The target is the inhibitor I9 domain-containing protein from Wallemia mellicola, possibly a single domain of it: MNAEQHERYIVVFKDSASDAEIKNYAQEVESGGGKIVHHYNPDGIMKSFAGHIPQNVYTSLSAQSGQSPIDFIEKDKEMKIQ

The starting binder is an antibody Fv: VH: EVQLLESGGGLVQPGGSLRLSCAASGFTFNDYLVAWVRQAPGKGLEWVSLLLVYNNKTYYADSVKGRFTISRDNSKNTLFLQMNRLRVEDTAVYFCVRSQSRALLYLLLWGRGTLVTVSS VL: DIQMTQSPSTLSASVGDRVTMTCRASQTIYDLLAWYQQKPGKAPKLLIYQASNLQSGIPSRFSGSGSGTEFTLTISSLQPDDVATYYCQQYDQLLTFGLGTKVEIK

Computed backbone of the complex, before any changes:
Amino acid sequence: MNAEQHERYIVVFKDSASDAEIKNYAQEVESGGGKIVHHYNPDGIMKSFAGHIPQNVYTSLSAQSGQSPIDFIEKDKEMKIQ
Amino acid sequence: EVQLLESGGGLVQPGGSLRLSCAASGFTFNDYLVAWVRQAPGKGLEWVSLLLVYNNKTYYADSVKGRFTISRDNSKNTLFLQMNRLRVEDTAVYFCVRSQSRALLYLLLWGRGTLVTVSS
Amino acid sequence: DIQMTQSPSTLSASVGDRVTMTCRASQTIYDLLAWYQQKPGKAPKLLIYQASNLQSGIPSRFSGSGSGTEFTLTISSLQPDDVATYYCQQYDQLLTFGLGTKVEIK
């Protein structure tokens, strides 16, 4: 399966997350068959990366949110006004 | 129903101050990025200030850093821009804008703008 | 700072023409580019996000393409309602607008 067939998400981390933790999560996405399209930039305004994330990897990441360095995960999709 | 409405623009002397307000209706700010964008008469668009609502971090264009302050009042569902030490080059229509998401800076919802004129 | 260069600055075309304008970033911005339409006296309106995604409610004659540093907005058949100034905006590092392309009918 082509990695780009998976849904695209942005993964945003808590301010307390370390550079190493963020990079490890990005590696988990790629190891699970995903593809990072916007790599984490340590000098950026937001601790985040974006990529195509297989559903099983997404489910694993979402299940950890309360106890992990991940703050939120947002689907990169169109939202209607109202 | 969903809209942003700016107010507080007007004529002010160089060195003066103004406070712009932006009232949100039909939605609450809690899951959005909000910003001020300005446009000088006959000119293009220039980003001024940004508030990342989810962590309350603020950012400013170099041209306004140290003079302008973005803030919000959640109880009034209102965004503010405090503008101090105004210069003639700050003359512009100021738009209040909102992203579609918490994390991505493309600007879906625009107010209709409020004119600030800085002249002696 | 990421600089955004739009060309041409002014574009004149006839109703029904295919119209193309470009936006170049000073460094890669991946696909993190938006296009806006602004008519005189009005606020800008979002047309395209993520380089090629058409915003809901925008006519299908508008399309965007490109990635990296070069991006294109195309109007497949120019209509009188499309007379406006068009801005690109990167959102990879904070945000920056191009200077705009003014589209006129001749």

Binder residues carry H: or L: for the heavy or light chain, and target residues have no prefix. Numbering runs sequentially along each chain rather than by an antibody scheme. All structures and outcomes here are computed, and none has been measured.

At the starting site, the heavy chain covers hydrophobic I10, V12, I45, M46 and F72 and pairs with acidic D15 and E74. The light chain meets R8, H38, I45 and D76. Each variant is made from and compared with the reference, the best design so far, and its mutations carry forward only if it ranks better.

Q: How does H:Y54R/H:K57Q/H:Q100N/H:L105I compare with the start?

A: It ranks about the same. In CDR-H2, H:R54 keeps F72 but trades packing on V12 and M46 for a salt bridge to D71, while H:Q57 loses the bridge to D15. In CDR-H3, H:N100 adds a hydrogen bond to the M79 backbone, and position 105 still only grazes I45. Gains and losses may cancel.

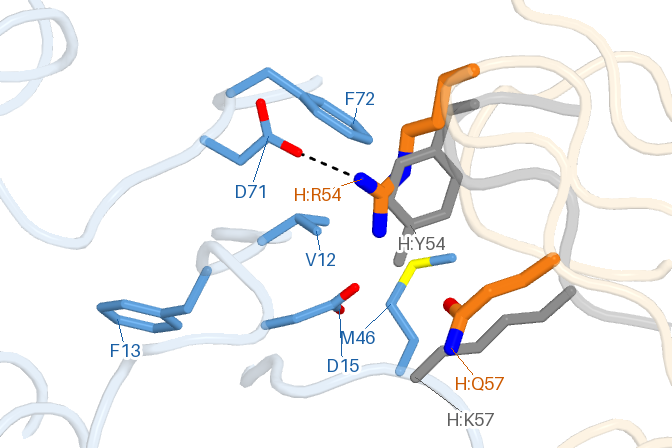
H:Y54R/H:K57Q near V12, D15, M46, D71 and F72, with old side chains gray, new ones orange and target residues blue. Only one of the repeated predictions is pictured each time, with dashes for its possible hydrogen bonds; a bond that most other predictions lack is treated as absent in the text.

Q: What follows from H:Y59D/H:A103N/H:L104I/L:S56I?

A: The variant ranks far worse, and the model cannot place it reliably. In the reference, H:Y59 holds I45 by packing and a backbone hydrogen bond, and H:A103 nestles against I10, M46 and F72. Polar replacements plausibly suit these hydrophobic spots poorly, but no mutation is isolated.

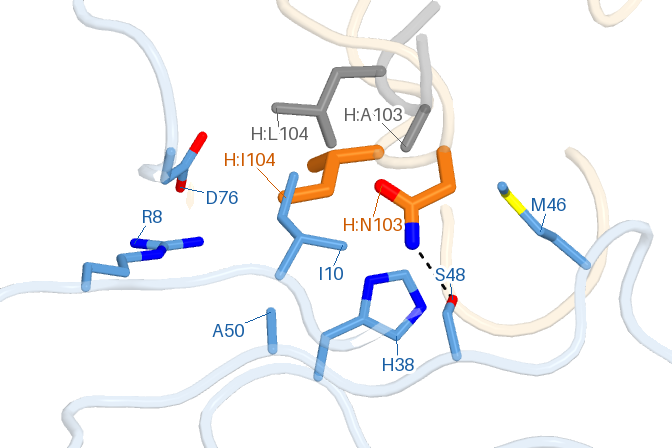
H:A103N/H:L104I near R8, I10, H38, M46 and D76.

Q: How does H:K57Y/H:Y59F/H:R102Y/L:L54F fare?

A: By the model, it is far less likely to bind, and its pose is uncertain. The mutations remove the charges that pair H:K57 with D15 and H:R102 with E74, along with the H:Y59 hydroxyl. L:L54 has no stable contact to lose, so suspicion falls on the heavy-chain changes as a group.

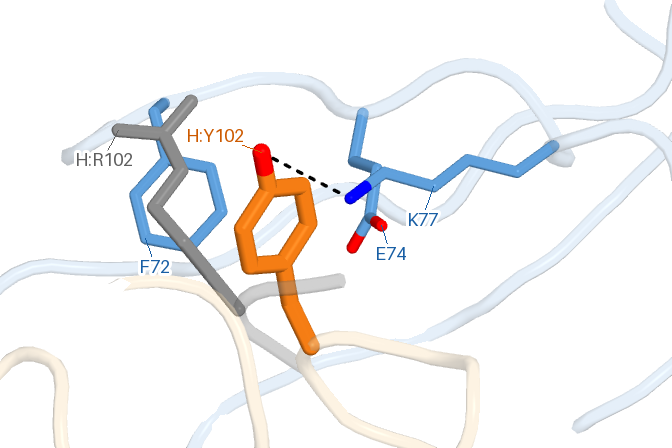
H:R102Y beside F72, E74 and K77.

Q: What does H:R102W do alone?

A: It is predicted to be strongly deleterious, leaving no dependable pose. This CDR-H3 arginine lies against F72 and engages E74 through both its backbone and its charge. Tryptophan is rigid, bulky and neutral, so either shape or lost charge could be responsible.

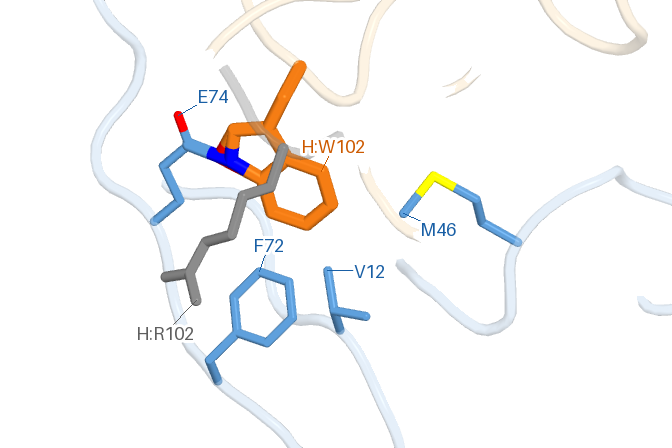
H:R102W with V12, M46, F72 and E74.

Q: Where does H:K57R/L:Y30R/L:L54V/L:S56N rank?

A: It ranks worse. H:R57 preserves the D15 salt bridge, L:R30 in CDR-L1 still meets H38, and the CDR-L2 changes add only a faint touch on K80. Elsewhere, H:Y59 loses its hydrogen bond to I45. That loss may matter, or an aromatic ring may suit H38 better than arginine does.

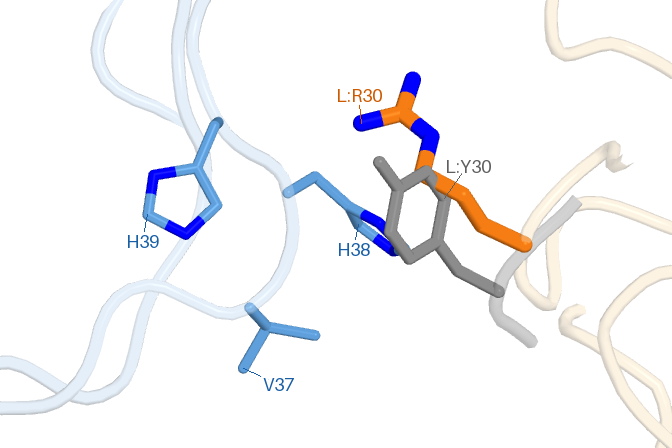
L:Y30R beside V37, H38 and H39.

Q: What is the effect of H:Y54F?

A: It is expected to enhance affinity, and the variant becomes the reference. Both rings contact V12, M46 and F72, so the contacts alone do not explain the gain. Dropping the hydroxyl may make the ring easier to bury in this hydrophobic patch.

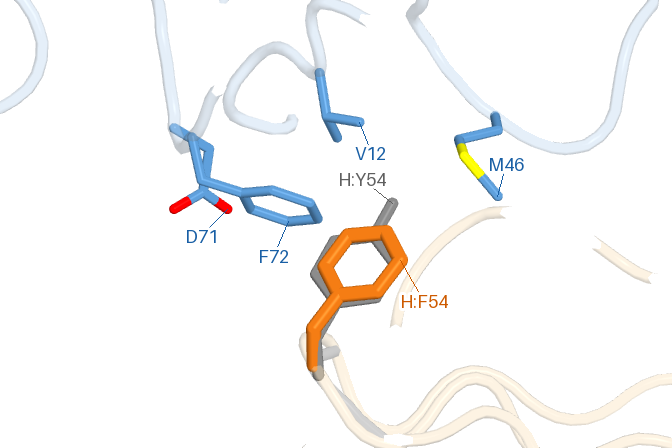
H:Y54F among V12, M46, D71 and F72.

Q: What happens with H:K57Y/H:Q100E/H:R102L/L:Q93Y?

A: Predicted binding becomes far less likely, with no reliable pose. The charges facing D15 and E74 disappear, and an acid replaces H:Q100 next to acidic E78. L:Q93 only skims N41 in the reference. The result fits a need for H:R102, although the other mutations may contribute.

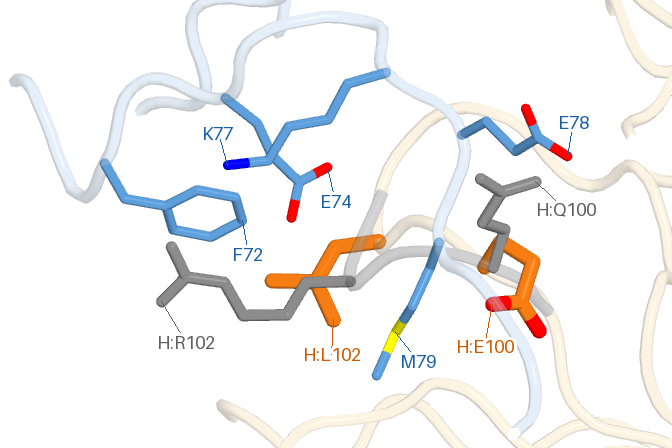
H:R102L/H:Q100E laid onto the earlier design's pose, near F72, E74, K77, E78 and M79.

Q: How does L:N53D affect the ranking?

A: It is predicted to be neutral and is not kept. This CDR-L2 position goes from no stable contact to a salt bridge with K77, and L:Q50 gains a hydrogen bond to the D76 backbone. The cost of stripping water from the charges may offset their attraction.

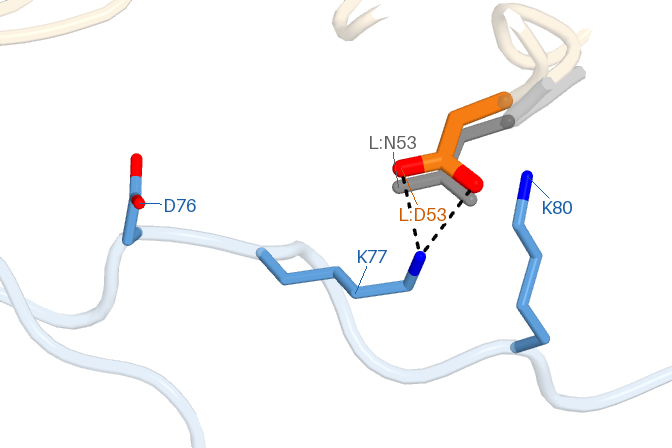
L:N53D near D76, K77 and K80.

Q: What comes of H:L104R?

A: This CDR-H3 mutation is predicted to be beneficial and joins H:Y54F in the reference. Arginine rests against D76 as leucine does, while H:A103 loses M46, and hydrogen bonds from L:D31 to H38 and L:Q50 to D76 disappear. A positive charge may complement acidic E74 and D76, though no new salt bridge appears in this comparison.

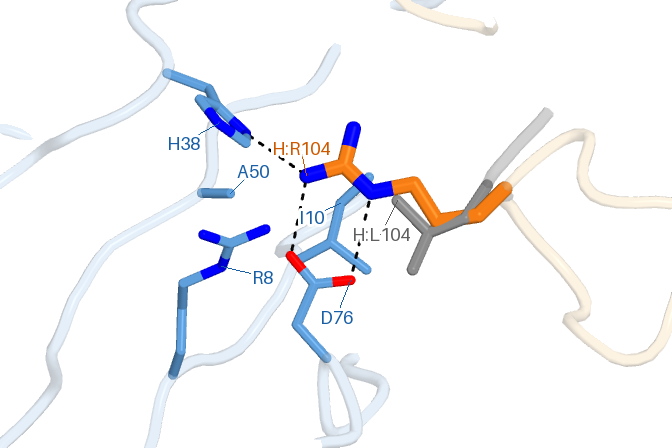
H:L104R near R8, I10, H38 and D76.

Q: And H:R104H at the same position?

A: It ranks worse. Histidine contacts I10 instead of D76, H:S101 loses its hydrogen bond to E74, and H:A103 leaves F72, although H:R102 gains packing on E74. Shorter and mostly uncharged, histidine probably serves the acidic patch less well.

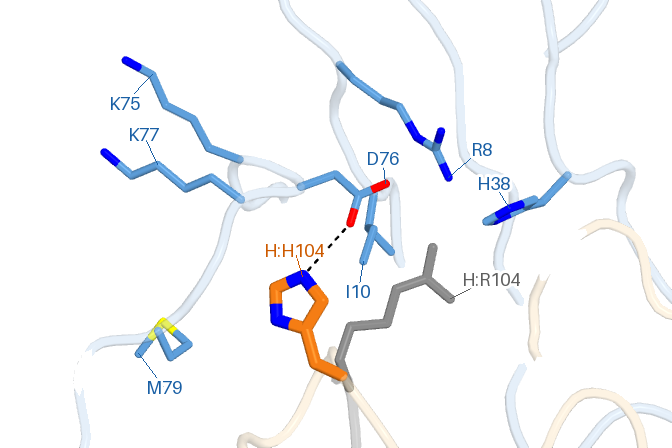
H:R104H with R8, I10, H38, D76 and K77.

Q: What does the model make of H:L105T?

A: The ranking is essentially unchanged, so leucine stays. Neither side chain holds a steady contact here. H:A103 regains M46 while H:R102 loses its E74 salt bridge, which suggests that this bridge is not the whole reason arginine matters there.

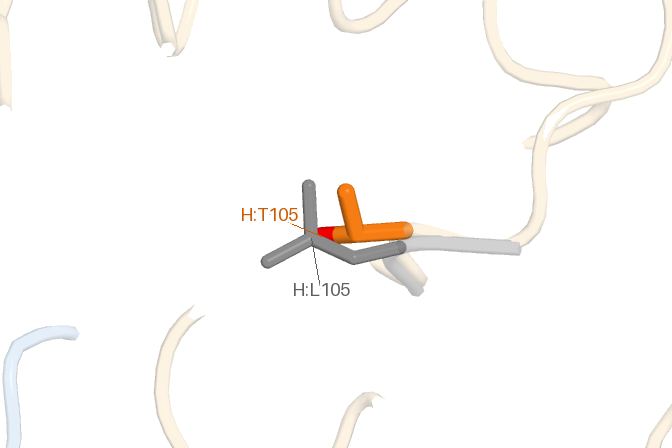
H:L105T, with no target residue close enough to draw.

Q: How does H:Y32R/H:F54Y/H:A103G/H:R104F compare?

A: It is expected to reduce affinity. H:R32 in CDR-H1 just brushes K80 and Q82, H:Y54 keeps the same partners, the H:G103 backbone bonds to E74, and H:F104 spreads over I10, E74, K75 and D76. L:Q50 regains its bond to D76, but H:Y59 loses its bond to I45 and H:R102 its bridge to E74. Replacing both earlier gains probably outweighs the added contacts.

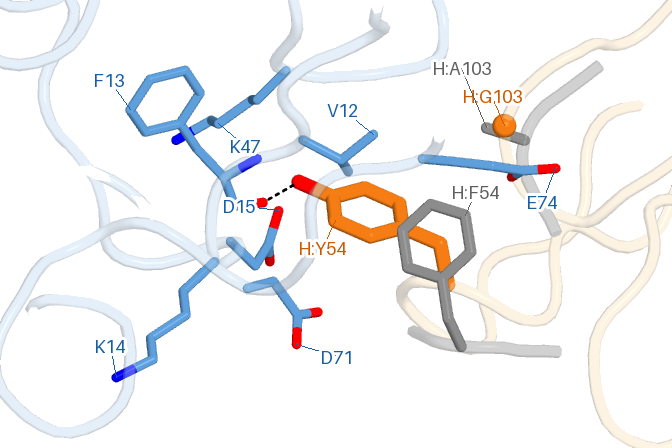
H:F54Y/H:A103G near V12, D15, D71 and E74.

Q: What results from H:Y59F/H:L108P/L:Q93G/L:L94F?

A: The variant ranks better and becomes the reference. H:F59 loses the hydrogen bond to I45 but stays against it, L:F94 in CDR-L3 turns a glancing touch on I45 into packing, and H:L50 joins them. H:A103 gains M46 and a backbone bond to E74, while H:R102 loses its salt bridge. H:P108 has no stable contact, and L:G93 hardly reaches N41. A fuller hydrophobic enclosure of I45 is a plausible cause, though no single mutation can take the credit.

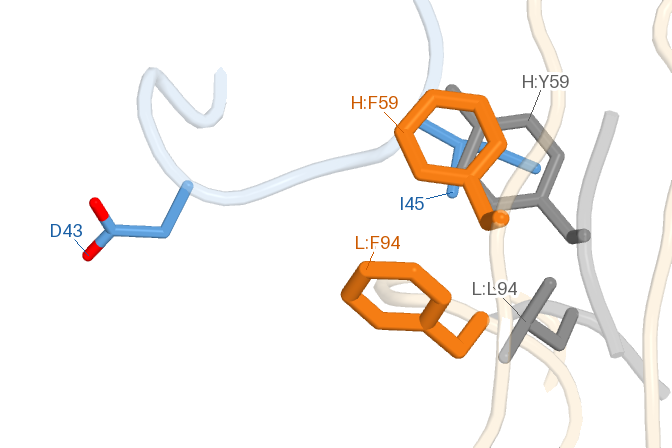
H:Y59F/L:L94F beside D43 and I45.

Q: What is predicted for L:Y30M?

A: The mutation is deleterious by the model. Tyrosine lies against H38 and H39, whereas methionine keeps H38 and exchanges H39 for R8 and V37. Together with the earlier variant containing L:Y30R, this suggests that a ring suits the histidines better than a flexible chain.

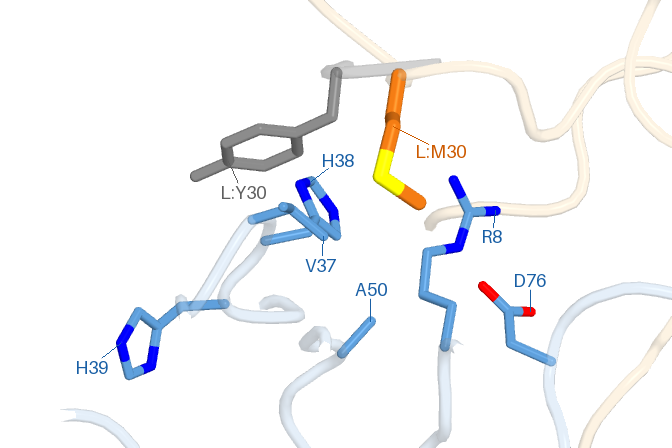
L:Y30M near R8, V37, H38 and H39.

Q: Where does H:L50Y/H:F59L/L:Y49I/L:F94L land?

A: It ranks below the reference. H:Y50 keeps I45 and L:L95 gains it, but H:L59 loses contact and L:L94 only grazes D43 and I45. Framework residue L:I49 scarcely reaches E78, where tyrosine packs. Packing on V12, D15 and D76 is also lost elsewhere. The smaller aliphatic side chains may fail to fill the space that the rings occupy.

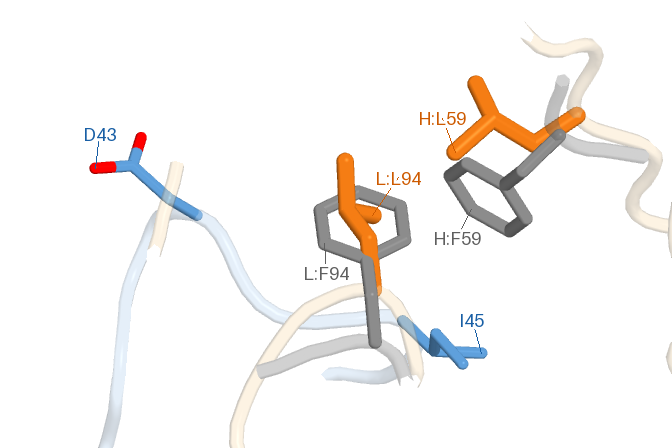
L:F94L/H:F59L beside D43 and I45.

Q: How does H:L52I fare?

A: Affinity is expected to fall. This CDR-H2 residue keeps I45 and adds M46, but H:A103 loses its backbone bond to E74. H:R104 gives up D76 and the E74 salt bridge it makes in the reference, meeting I10 and H38 close to positively charged R8. Isoleucine's branch near the backbone may disturb the neighboring CDR-H3.

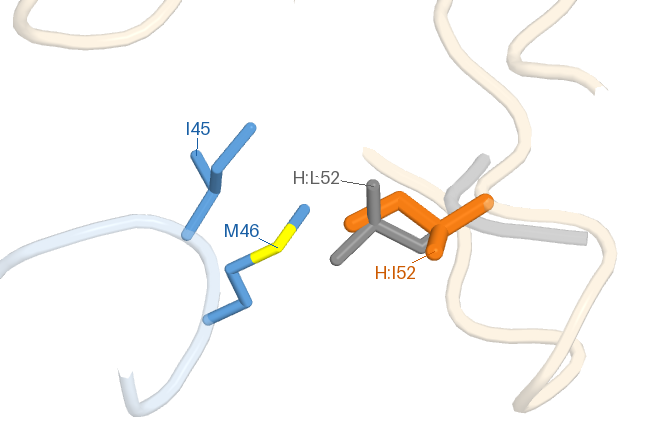
H:L52I next to I45 and M46.

Q: What does L:L95Y do?

A: It is predicted to be neutral, and the reference stands. Tyrosine just reaches I45 from a CDR-L3 position with no stable contact before. H:L33 gains I45 and H:L52 gains M46, but H:F54 loses V12, H:F59 loses I45 and H:A103 loses M46. Packing seems merely redistributed.

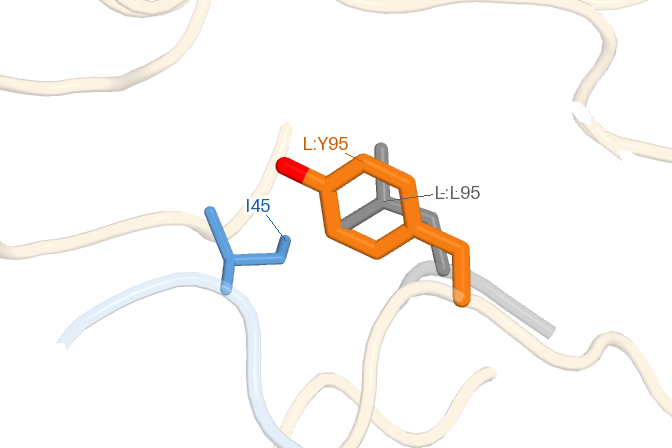
L:L95Y near I45.

The best design overall carries H:Y54F/H:Y59F/H:L104R/H:L108P/L:Q93G/L:L94F, ranks far better than the start and has a confidently predicted interface: VH: EVQLLESGGGLVQPGGSLRLSCAASGFTFNDYLVAWVRQAPGKGLEWVSLLLVFNNKTFYADSVKGRFTISRDNSKNTLFLQMNRLRVEDTAVYFCVRSQSRARLYLPLWGRGTLVTVSS VL: DIQMTQSPSTLSASVGDRVTMTCRASQTIYDLLAWYQQKPGKAPKLLIYQASNLQSGIPSRFSGSGSGTEFTLTISSLQPDDVATYYCQQYDGFLTFGLGTKVEIK

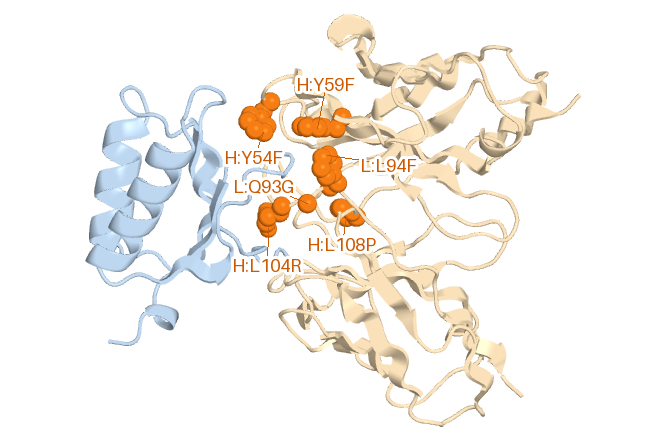
The whole final complex, with the target pale blue, the binder pale orange and side chains that differ from the start as orange spheres.

The predictions favor nonpolar cover for this target's hydrophobic surface: H:F54 on V12, M46 and F72, and small H:A103 against I10 and M46. Around I45 they favor aromatic H:F59 and L:F94, supported by H:L50, H:L52 and H:L105, although those rings are never tested singly.

For the acidic patch, they favor H:R104, which in the final design pairs with E74, rests on D76 and bonds to the K77 backbone. H:S101 also bonds to E74, and H:R102 lies on F72. Elsewhere, H:K57 pairs with D15 and L:D31 with R8, L:Y30 and L:L32 cover H38, and L:Y49 meets E78.

Above all, the predictions argue against replacing H:R102 with an aromatic residue or leucine, since every such variant ranks far worse. They also disfavor losing the ring at L:Y30, removing the charge at H:R104, isoleucine in place of H:L52 and, less certainly, polar replacements for H:F59 or H:A103. An added salt bridge or contact does not by itself improve the predicted ranking.